The target was a putative xylosidase from Streptomyces azureus.

Target sequence: MPEGVIVDHALSETGEPSGLFTRVGGDQWEADFVVDPGEGAFTALRLDGGHCYRLHVAVSEVTAVARIGQVRSVLGSRPLPDSPITLRVRSTEPTWHGPDDIELGIGYGAGTDVLARLDGRYLSTEVAGGFTGRLVGMWTDSREVLVRRVRFAERRV

Starting minibinder sequence: REYEFQVRLVQTADGLIVTILVDGREQEFTFAPSYSRSDENLLPIQVQFDDGEILELYISKDRRRR

A model of the two together, with the target as the first chain:
């Protein structure tokens, strides 16, 4: 595989897909994306094409993946029911020395089945460079996807 | 602060169509294809809610060529 950006696009034959994002400038926020299984949908916290934490919905499973430059790691997966699921990305209090912990998981009511928890510092400009700050959102490599509900909650201004 | 809405994304030969359903009303945004890639090339859009609140969202217009 060529460069790391191309590795992400090898998961999508169309390269970097178009998507819808919002900026997250603080901590302690939560974003939910309700999608159908098998849509090829992604939700992610990202800084740029080479730095992201994401959940990918395939036909039979959801997978948490981290991309930090050239390092790509599959962090966990869960089988999917034949019903809509809530993809959840959450910024929480840090467990370590970083600015926050990022949870990637499946929401069920107030609870979360956490697939991965990662230090948020690896999506900072100190690690990745760049100008944009962190974005949370979703995209797809399918021709059409319905996100049945997007919910974004932020505790501070 | 909490925002809630429905989104449909449709990739067409003529570009990306984003339909956002909020407070029972649809808002549609259409974007031509892009032949360049840049994380700094984000297109802002504004979603209006019935209470007058506006959420700014960003669409990546870049599509990588093959």
């Amino acid at each position: 595989m060529p460069e790391g950006v191309i590795v992400d696009h090898a998961l999508s034959e169309t390269g970097e897909p178009s998507g819808l994002f919002t900026r997250v400038g603080g901590d302690q926020w939560e974003a939910d994306f309700v999608v159908d299984p098998g849509e090829g949908a992604f939700t992610a916290l990202r800084l740029d094409g080479g730095h992201c934490y994401r959940l990918h919905v395939a036909v039979s499973e959801v997978t948490a993946v981290a991309r930090i430059g050239q390092v790509r790691s599959v962090l966990g997966s869960r089988p999917l029911p034949d019903s809509p699921i809530t993809l959840r990305v959450r910024s929480t209090e840090p467990t370590w020395h970083g600015p926050d912990d990022i949870e990637l998981g499946i929401g069920y009511g107030a609870g979360t089945d956490v697939l991965a928890r990662l230090d948020g510092r690896y999506l900072s400009t100190e690690v990745a460079g760049g100008f944009t700050g962190r974005l949370v959102g979703m995209w797809t490599d399918s021709r059409e996807v319905l996100v049945r509900r997007v919910r974004f909650a932020e505790r501070r201004v | 602060r909490e925002y809630e809405f429905q989104v449909r994304l449709v990739q067409t030969a003529d570009g990306l169509i984003v339909t956002i359903l909020v407070d029972g009303r649809e808002q549609e945004f259409t974007f031509a294809p892009s032949y360049s890639r840049s994380d700094e090339n984000l297109l802002p859009i504004q979603v209006q809610f019935d209470d007058g609140e506006i959420l700014e969202l960003y669409i990546s217009k870049d599509r990588r060529r093959r």

None of these binders was made or assayed, and all structures and outcomes are computed predictions.

## Mutant 1: D39P

D39P improved predicted binding and became the running best. In a binder loop, D39 had formed a salt bridge with target R46 and a hydrogen bond to the backbone of G49, but it also lay against the like-charged target D48. Proline made no lasting target contact. Relief of that repulsion, or a stiffer loop, may have outweighed the lost bonds.

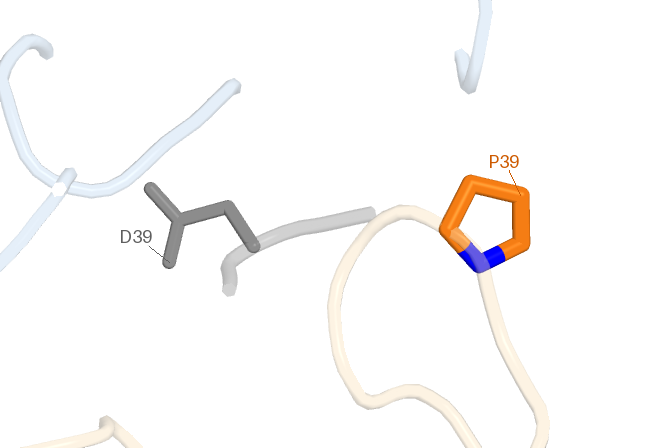
D39P, with the old binder superposed on the new pose, the old side chain gray and the new orange; target residues, blue in other close-ups, are too distant to appear. Throughout, dashed lines are the polar contacts of just the one model drawn; only those that persist from model to model count as bonds in the text.

## Mutant 2: R1L and Y3E

With R1L and Y3E, the design ranked far lower. At the start of the binder's first strand, R1 and Y3 had made backbone hydrogen bonds with target E154 and F152 and rested against V157 and F152, respectively. The mutant could not be placed reliably on the target, and neither mutation could be singled out.

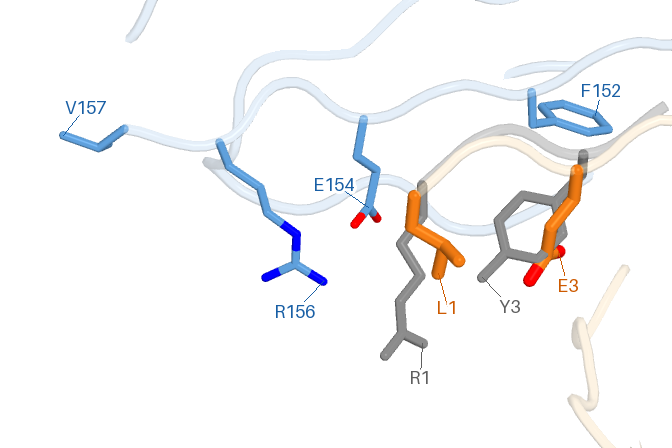
R1L and Y3E with target F152, E154, R156 and V157.

## Mutant 3: F5H and R8Q

The first-strand pair F5H and R8Q sharply reduced predicted binding. Binder F5 had paired with the backbone of target V150 and packed against it, while R8 had formed a salt bridge with target E144 and touched L146. No dependable pose emerged. A more polar ring on a hydrophobic surface, the missing charge, or both could be responsible.

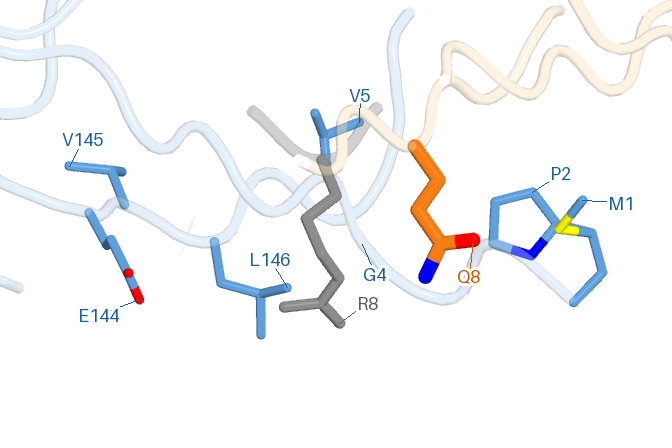
R8Q near target E144, V145 and L146.

## Mutant 4: L9F and S60W

L9F with S60W left predicted binding essentially unchanged, and neither was kept. In the first strand, F9 exchanged leucine's packing against target V145 for contacts with G19, L20 and M138. In the fifth, W60 still touched target F21 but lost serine's hydrogen bond to R46. Both retained their backbone pairing, and gains and losses may have cancelled.

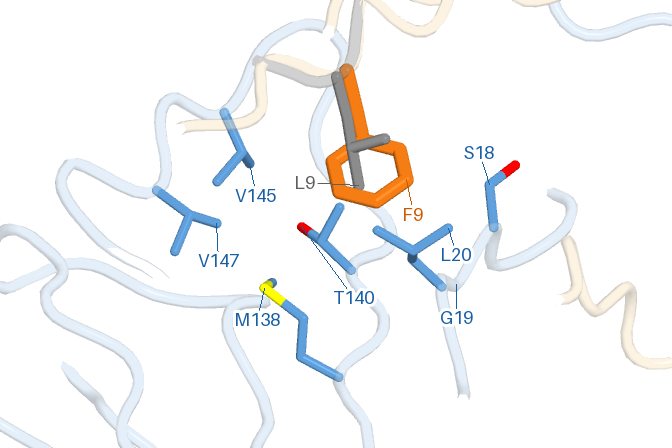
L9F among target G19, L20, M138 and V145.

## Mutant 5: Q11N and L16F

The modelled interface improved with Q11N and L16F, and both were carried forward. In the first strand, the shorter N11 preserved hydrogen bonds to the backbone of target T140, S142 and R143, although it no longer packed against R143. In the second, L16 had touched only target S18, whereas F16 also reached G19 and T140. Binder L9 gained contact with target L20. The ring's broader coverage is a plausible cause, but its effect was not isolated.

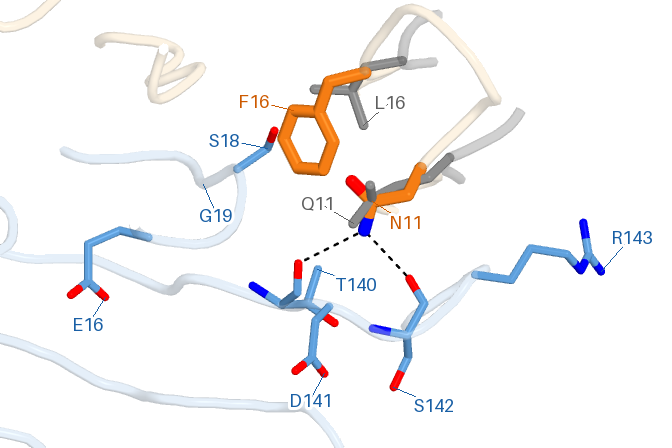
Q11N and L16F with target S18, G19, T140, S142 and R143.

## Mutant 6: F5V and L57P

The mutant carrying F5V and L57P was predicted to bind far worse. Binder F5 had covered target V150, and L57, in the fifth strand, had lain against target L20 and T22. The new pose was too uncertain to interpret. Valine offers less surface, and proline lacks the amide hydrogen needed for regular strand pairing, so either could have contributed.

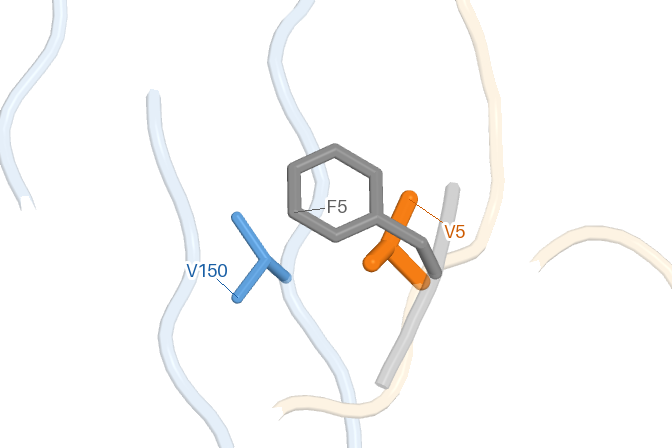
F5V beside target V150.

## Mutant 7: F5M

F5M alone ranked about level with the running best and was not adopted. Methionine kept both the backbone hydrogen bond and the packing with target V150, although binder F16 lost touch with target T140. A sizeable nonpolar side chain apparently sufficed here without an aromatic ring.

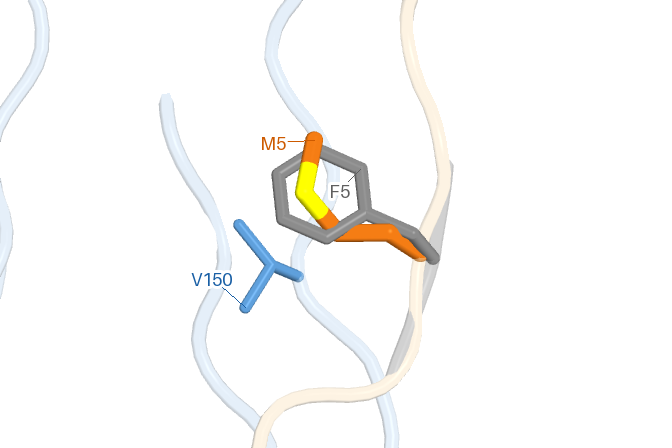
F5M beside target V150.

## Mutant 8: F16N and E40Q

Together, F16N and E40Q were computed to be unfavorable. Binder N16 gained a hydrogen bond to target S18 but gave up the ring's contacts with G19 and T140, and binder L9 shifted from target L20 to M138 and V145. The loop residue Q40 touched target T132 just as glutamate had. Lost coverage at position 16 therefore seems the likelier cause.

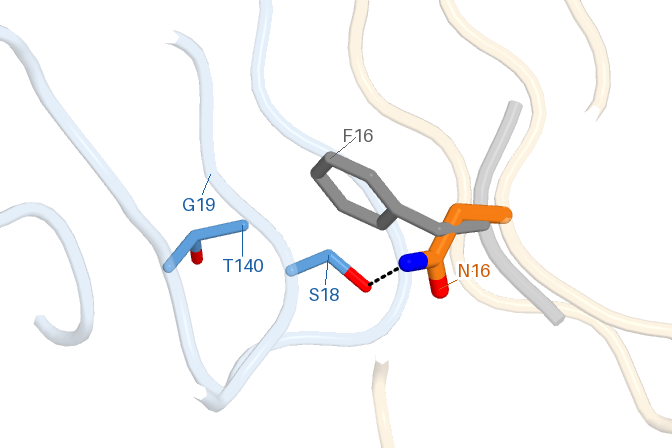
F16N with target S18, G19 and T140.

## Mutant 9: E40D

E40D made no appreciable difference to predicted binding, and the running best stood. The shorter acid only grazed target R23 and T132, where glutamate had rested against T132. This loop contact probably contributed little.

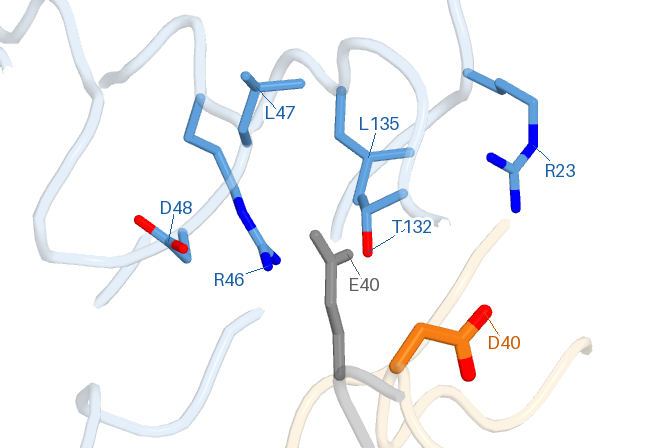
E40D near target R23, R46, T132 and L135.

## Mutant 10: L9F and S60A

Predicted binding was reduced by L9F combined with S60A. Binder F9 added contacts with target M138 and V147, but binder N11 lost its hydrogen bond to target T140, and F16 lost contact with target G19 and T140. A60 kept serine's contacts with target G19 and F21. The larger ring may have displaced its neighbors, although an effect of alanine could not be excluded.

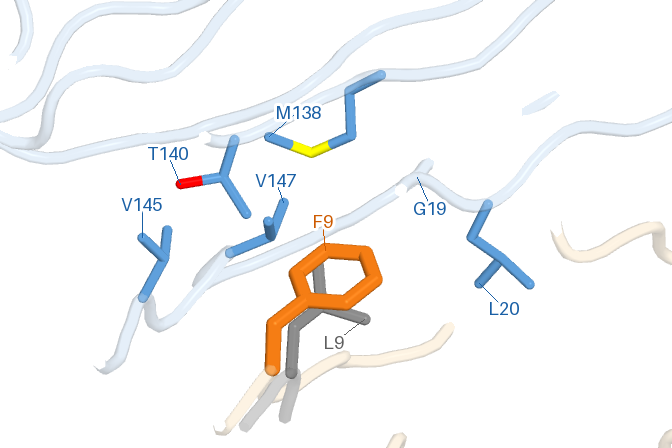
L9F among target L20, M138, T140 and V147.

## Mutant 11: E4Q and L57I

The modelled interface deteriorated greatly with E4Q and L57I. In the first strand, Q4 lost glutamate's salt bridge to target R149 and lay against R151 instead. I57 kept contact with target L20 but not T22. Binder L9 and V18 also came away from L20, while binder I59 met it. Either the lost charge pair or repacking around the beta-branched isoleucine could account for the decline.

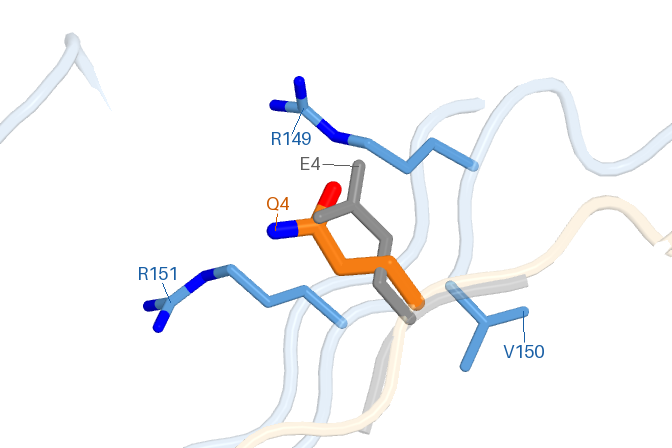
E4Q with target R149, V150 and R151.

## Mutant 12: I59F

On its own, I59F ranked far lower. In the fifth strand, I59 had only brushed target G19 and L20, and phenylalanine settled against S18 instead. Despite some new contacts elsewhere, binder L9 lost target L20, N11 lost its hydrogen bond to target T140, and F16 lost target G19. The bulky ring probably disturbed the surrounding interface, so light contact need not mean spare room.

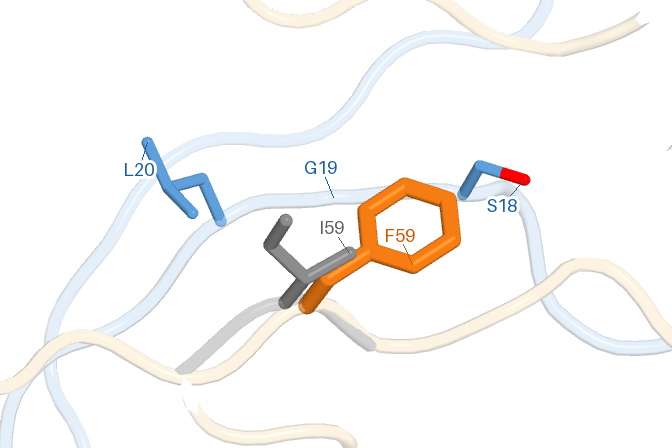
I59F with target S18, G19 and L20.

## Mutant 13: Y3H

Y3H was computed to be roughly neutral and was not retained. Histidine preserved the backbone hydrogen bond with target F152 but not tyrosine's packing against it. Binder F5 and L55 gained contact with F152, which may have compensated.

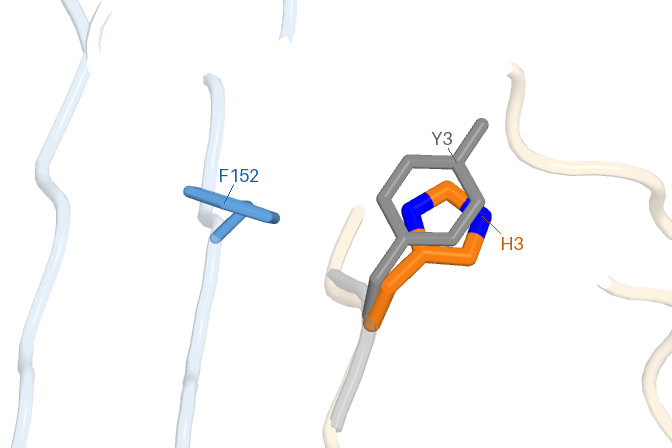
Y3H beside target F152.

## Mutant 14: N11S and E40D

Combining N11S with E40D greatly reduced predicted binding. Binder S11 still paired with target R143 and now packed against it, but asparagine's hydrogen bonds to the backbone of T140 and S142 were gone. Binder L9 and F16 lost target L20 and T140, respectively, while D40 remained on target T132. Since E40D alone had been neutral, the likely cause was serine's inability to replace the amide.

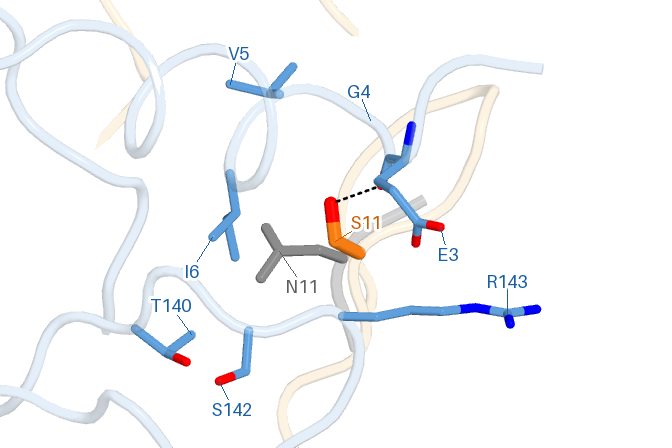
N11S near target T140, S142 and R143.

## Mutant 15: V7A and P33Y

The design with V7A and P33Y was predicted to bind better and became the running best. In the first strand, A7 kept its backbone bond with target V147 but lost valine's packing against L20 and V150. In a loop, Y33 skimmed target S18, where proline had made no stable contact. Binder L9 gained target V147, binder R64 formed a salt bridge with target D141, and binder D62 left target E16. The mutated residues' own contacts did not explain the gain, which may reflect these indirect changes.

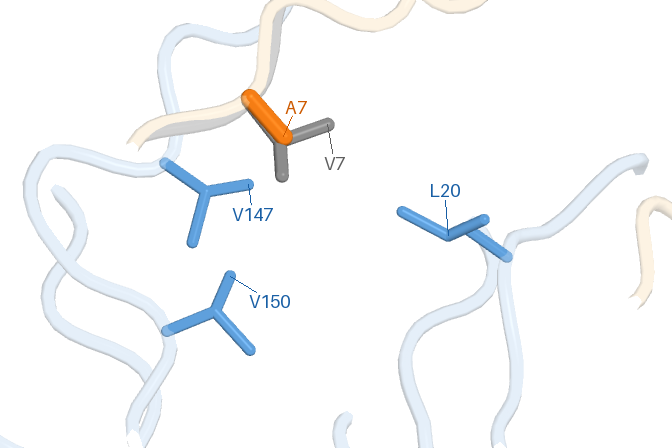
V7A with target L20, V147 and V150.

## Mutant 16: P44R

Predicted binding was about the same after P44R, which was not kept. Neither residue at this fourth-strand position engaged the target consistently. Binder S60 gained a hydrogen bond to the backbone of target P17 without evident benefit.

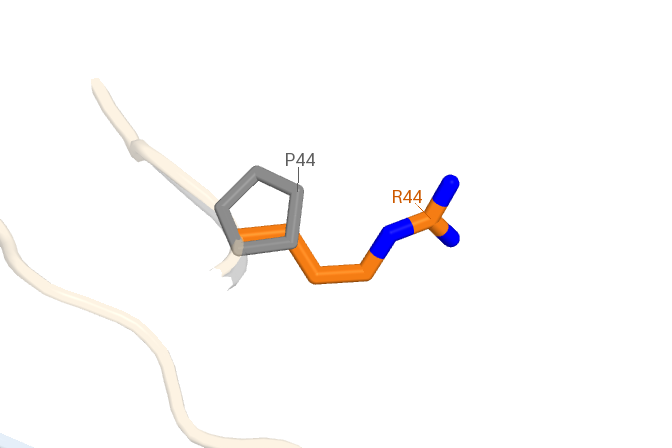
P44R, with no target residue near enough to be shown.

## Mutant 17: A32L and S60A

A32L with S60A ranked lower than the running best. Position 32, in the third strand, had no persistent target contact before or after. A60 kept the backbone pairing with target G19 and touched F21, but lost serine's additional hydrogen bond to G19. The salt bridge from binder R64 to target D141 also disappeared, as did the close approach of the like-charged binder D62. The lost bonds may have mattered, although tryptophan had been tolerated at position 60 alongside L9F, and L32 could have affected the binder's fold.

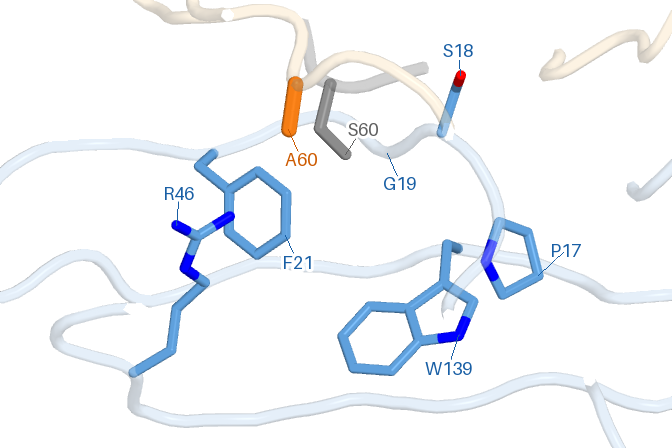
S60A near target P17, S18, G19 and F21.

## Mutant 18: L9H

L9H was computed to be strongly unfavorable. Binder L9 had nestled against target L20, T140 and V147 while pairing with the backbone of V145. With histidine, no trustworthy pose was obtained. Because both mutants containing F9 had still docked, polarity in this largely hydrophobic site seems a better explanation than size alone.

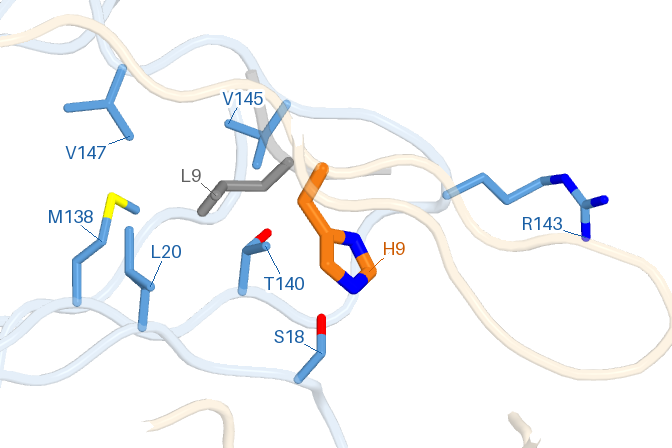
L9H among target L20, M138, T140, V145 and V147.

## Final design

The best design overall was mutant 15, which carried D39P, Q11N, L16F, V7A and P33Y. It ranked far higher than the starting design, and its interface was predicted with confidence.

Final sequence: REYEFQARLVNTADGFIVTILVDGREQEFTFAYSYSRSPENLLPIQVQFDDGEILELYISKDRRRR

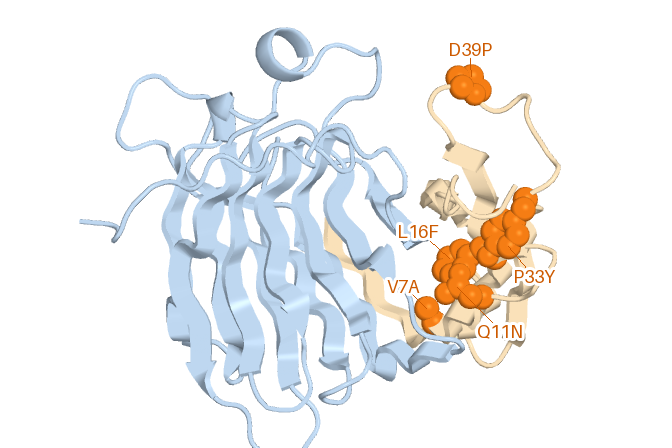
The final complex, with the target pale blue, the binder pale orange and side chains that differ from the start as orange spheres.

## What the target wants from a binder

The predictions favored backbone pairing along two target segments: the binder's first strand ran along target R143 to E154, and its Y58 and S60 paired with target F21 and G19. Nonpolar binder side chains supported this pairing, with L9, V18 and L57 around target L20, F16 across target S18, G19 and T140, and phenylalanine or methionine at position 5 on target V150.

Among polar binder residues, the predictions favored an amide at position 11 to bond with the backbone of target T140 and S142. Evidence from paired mutations also supported keeping S60, an acid at position 4 near target R149, and a base at position 8 near target E144. Binder positions 3, 40 and 44 tolerated the single mutations tried, and alanine sufficed at position 7 alongside Y33.

The clearest features to avoid in the binder were histidine at position 9, a bulky ring at position 59 and, probably, an acid at position 39 beside target D48. Small polar residues at positions 11 and 16 and replacements of L57 were also disfavored in the predictions, though each was seen only together with another mutation.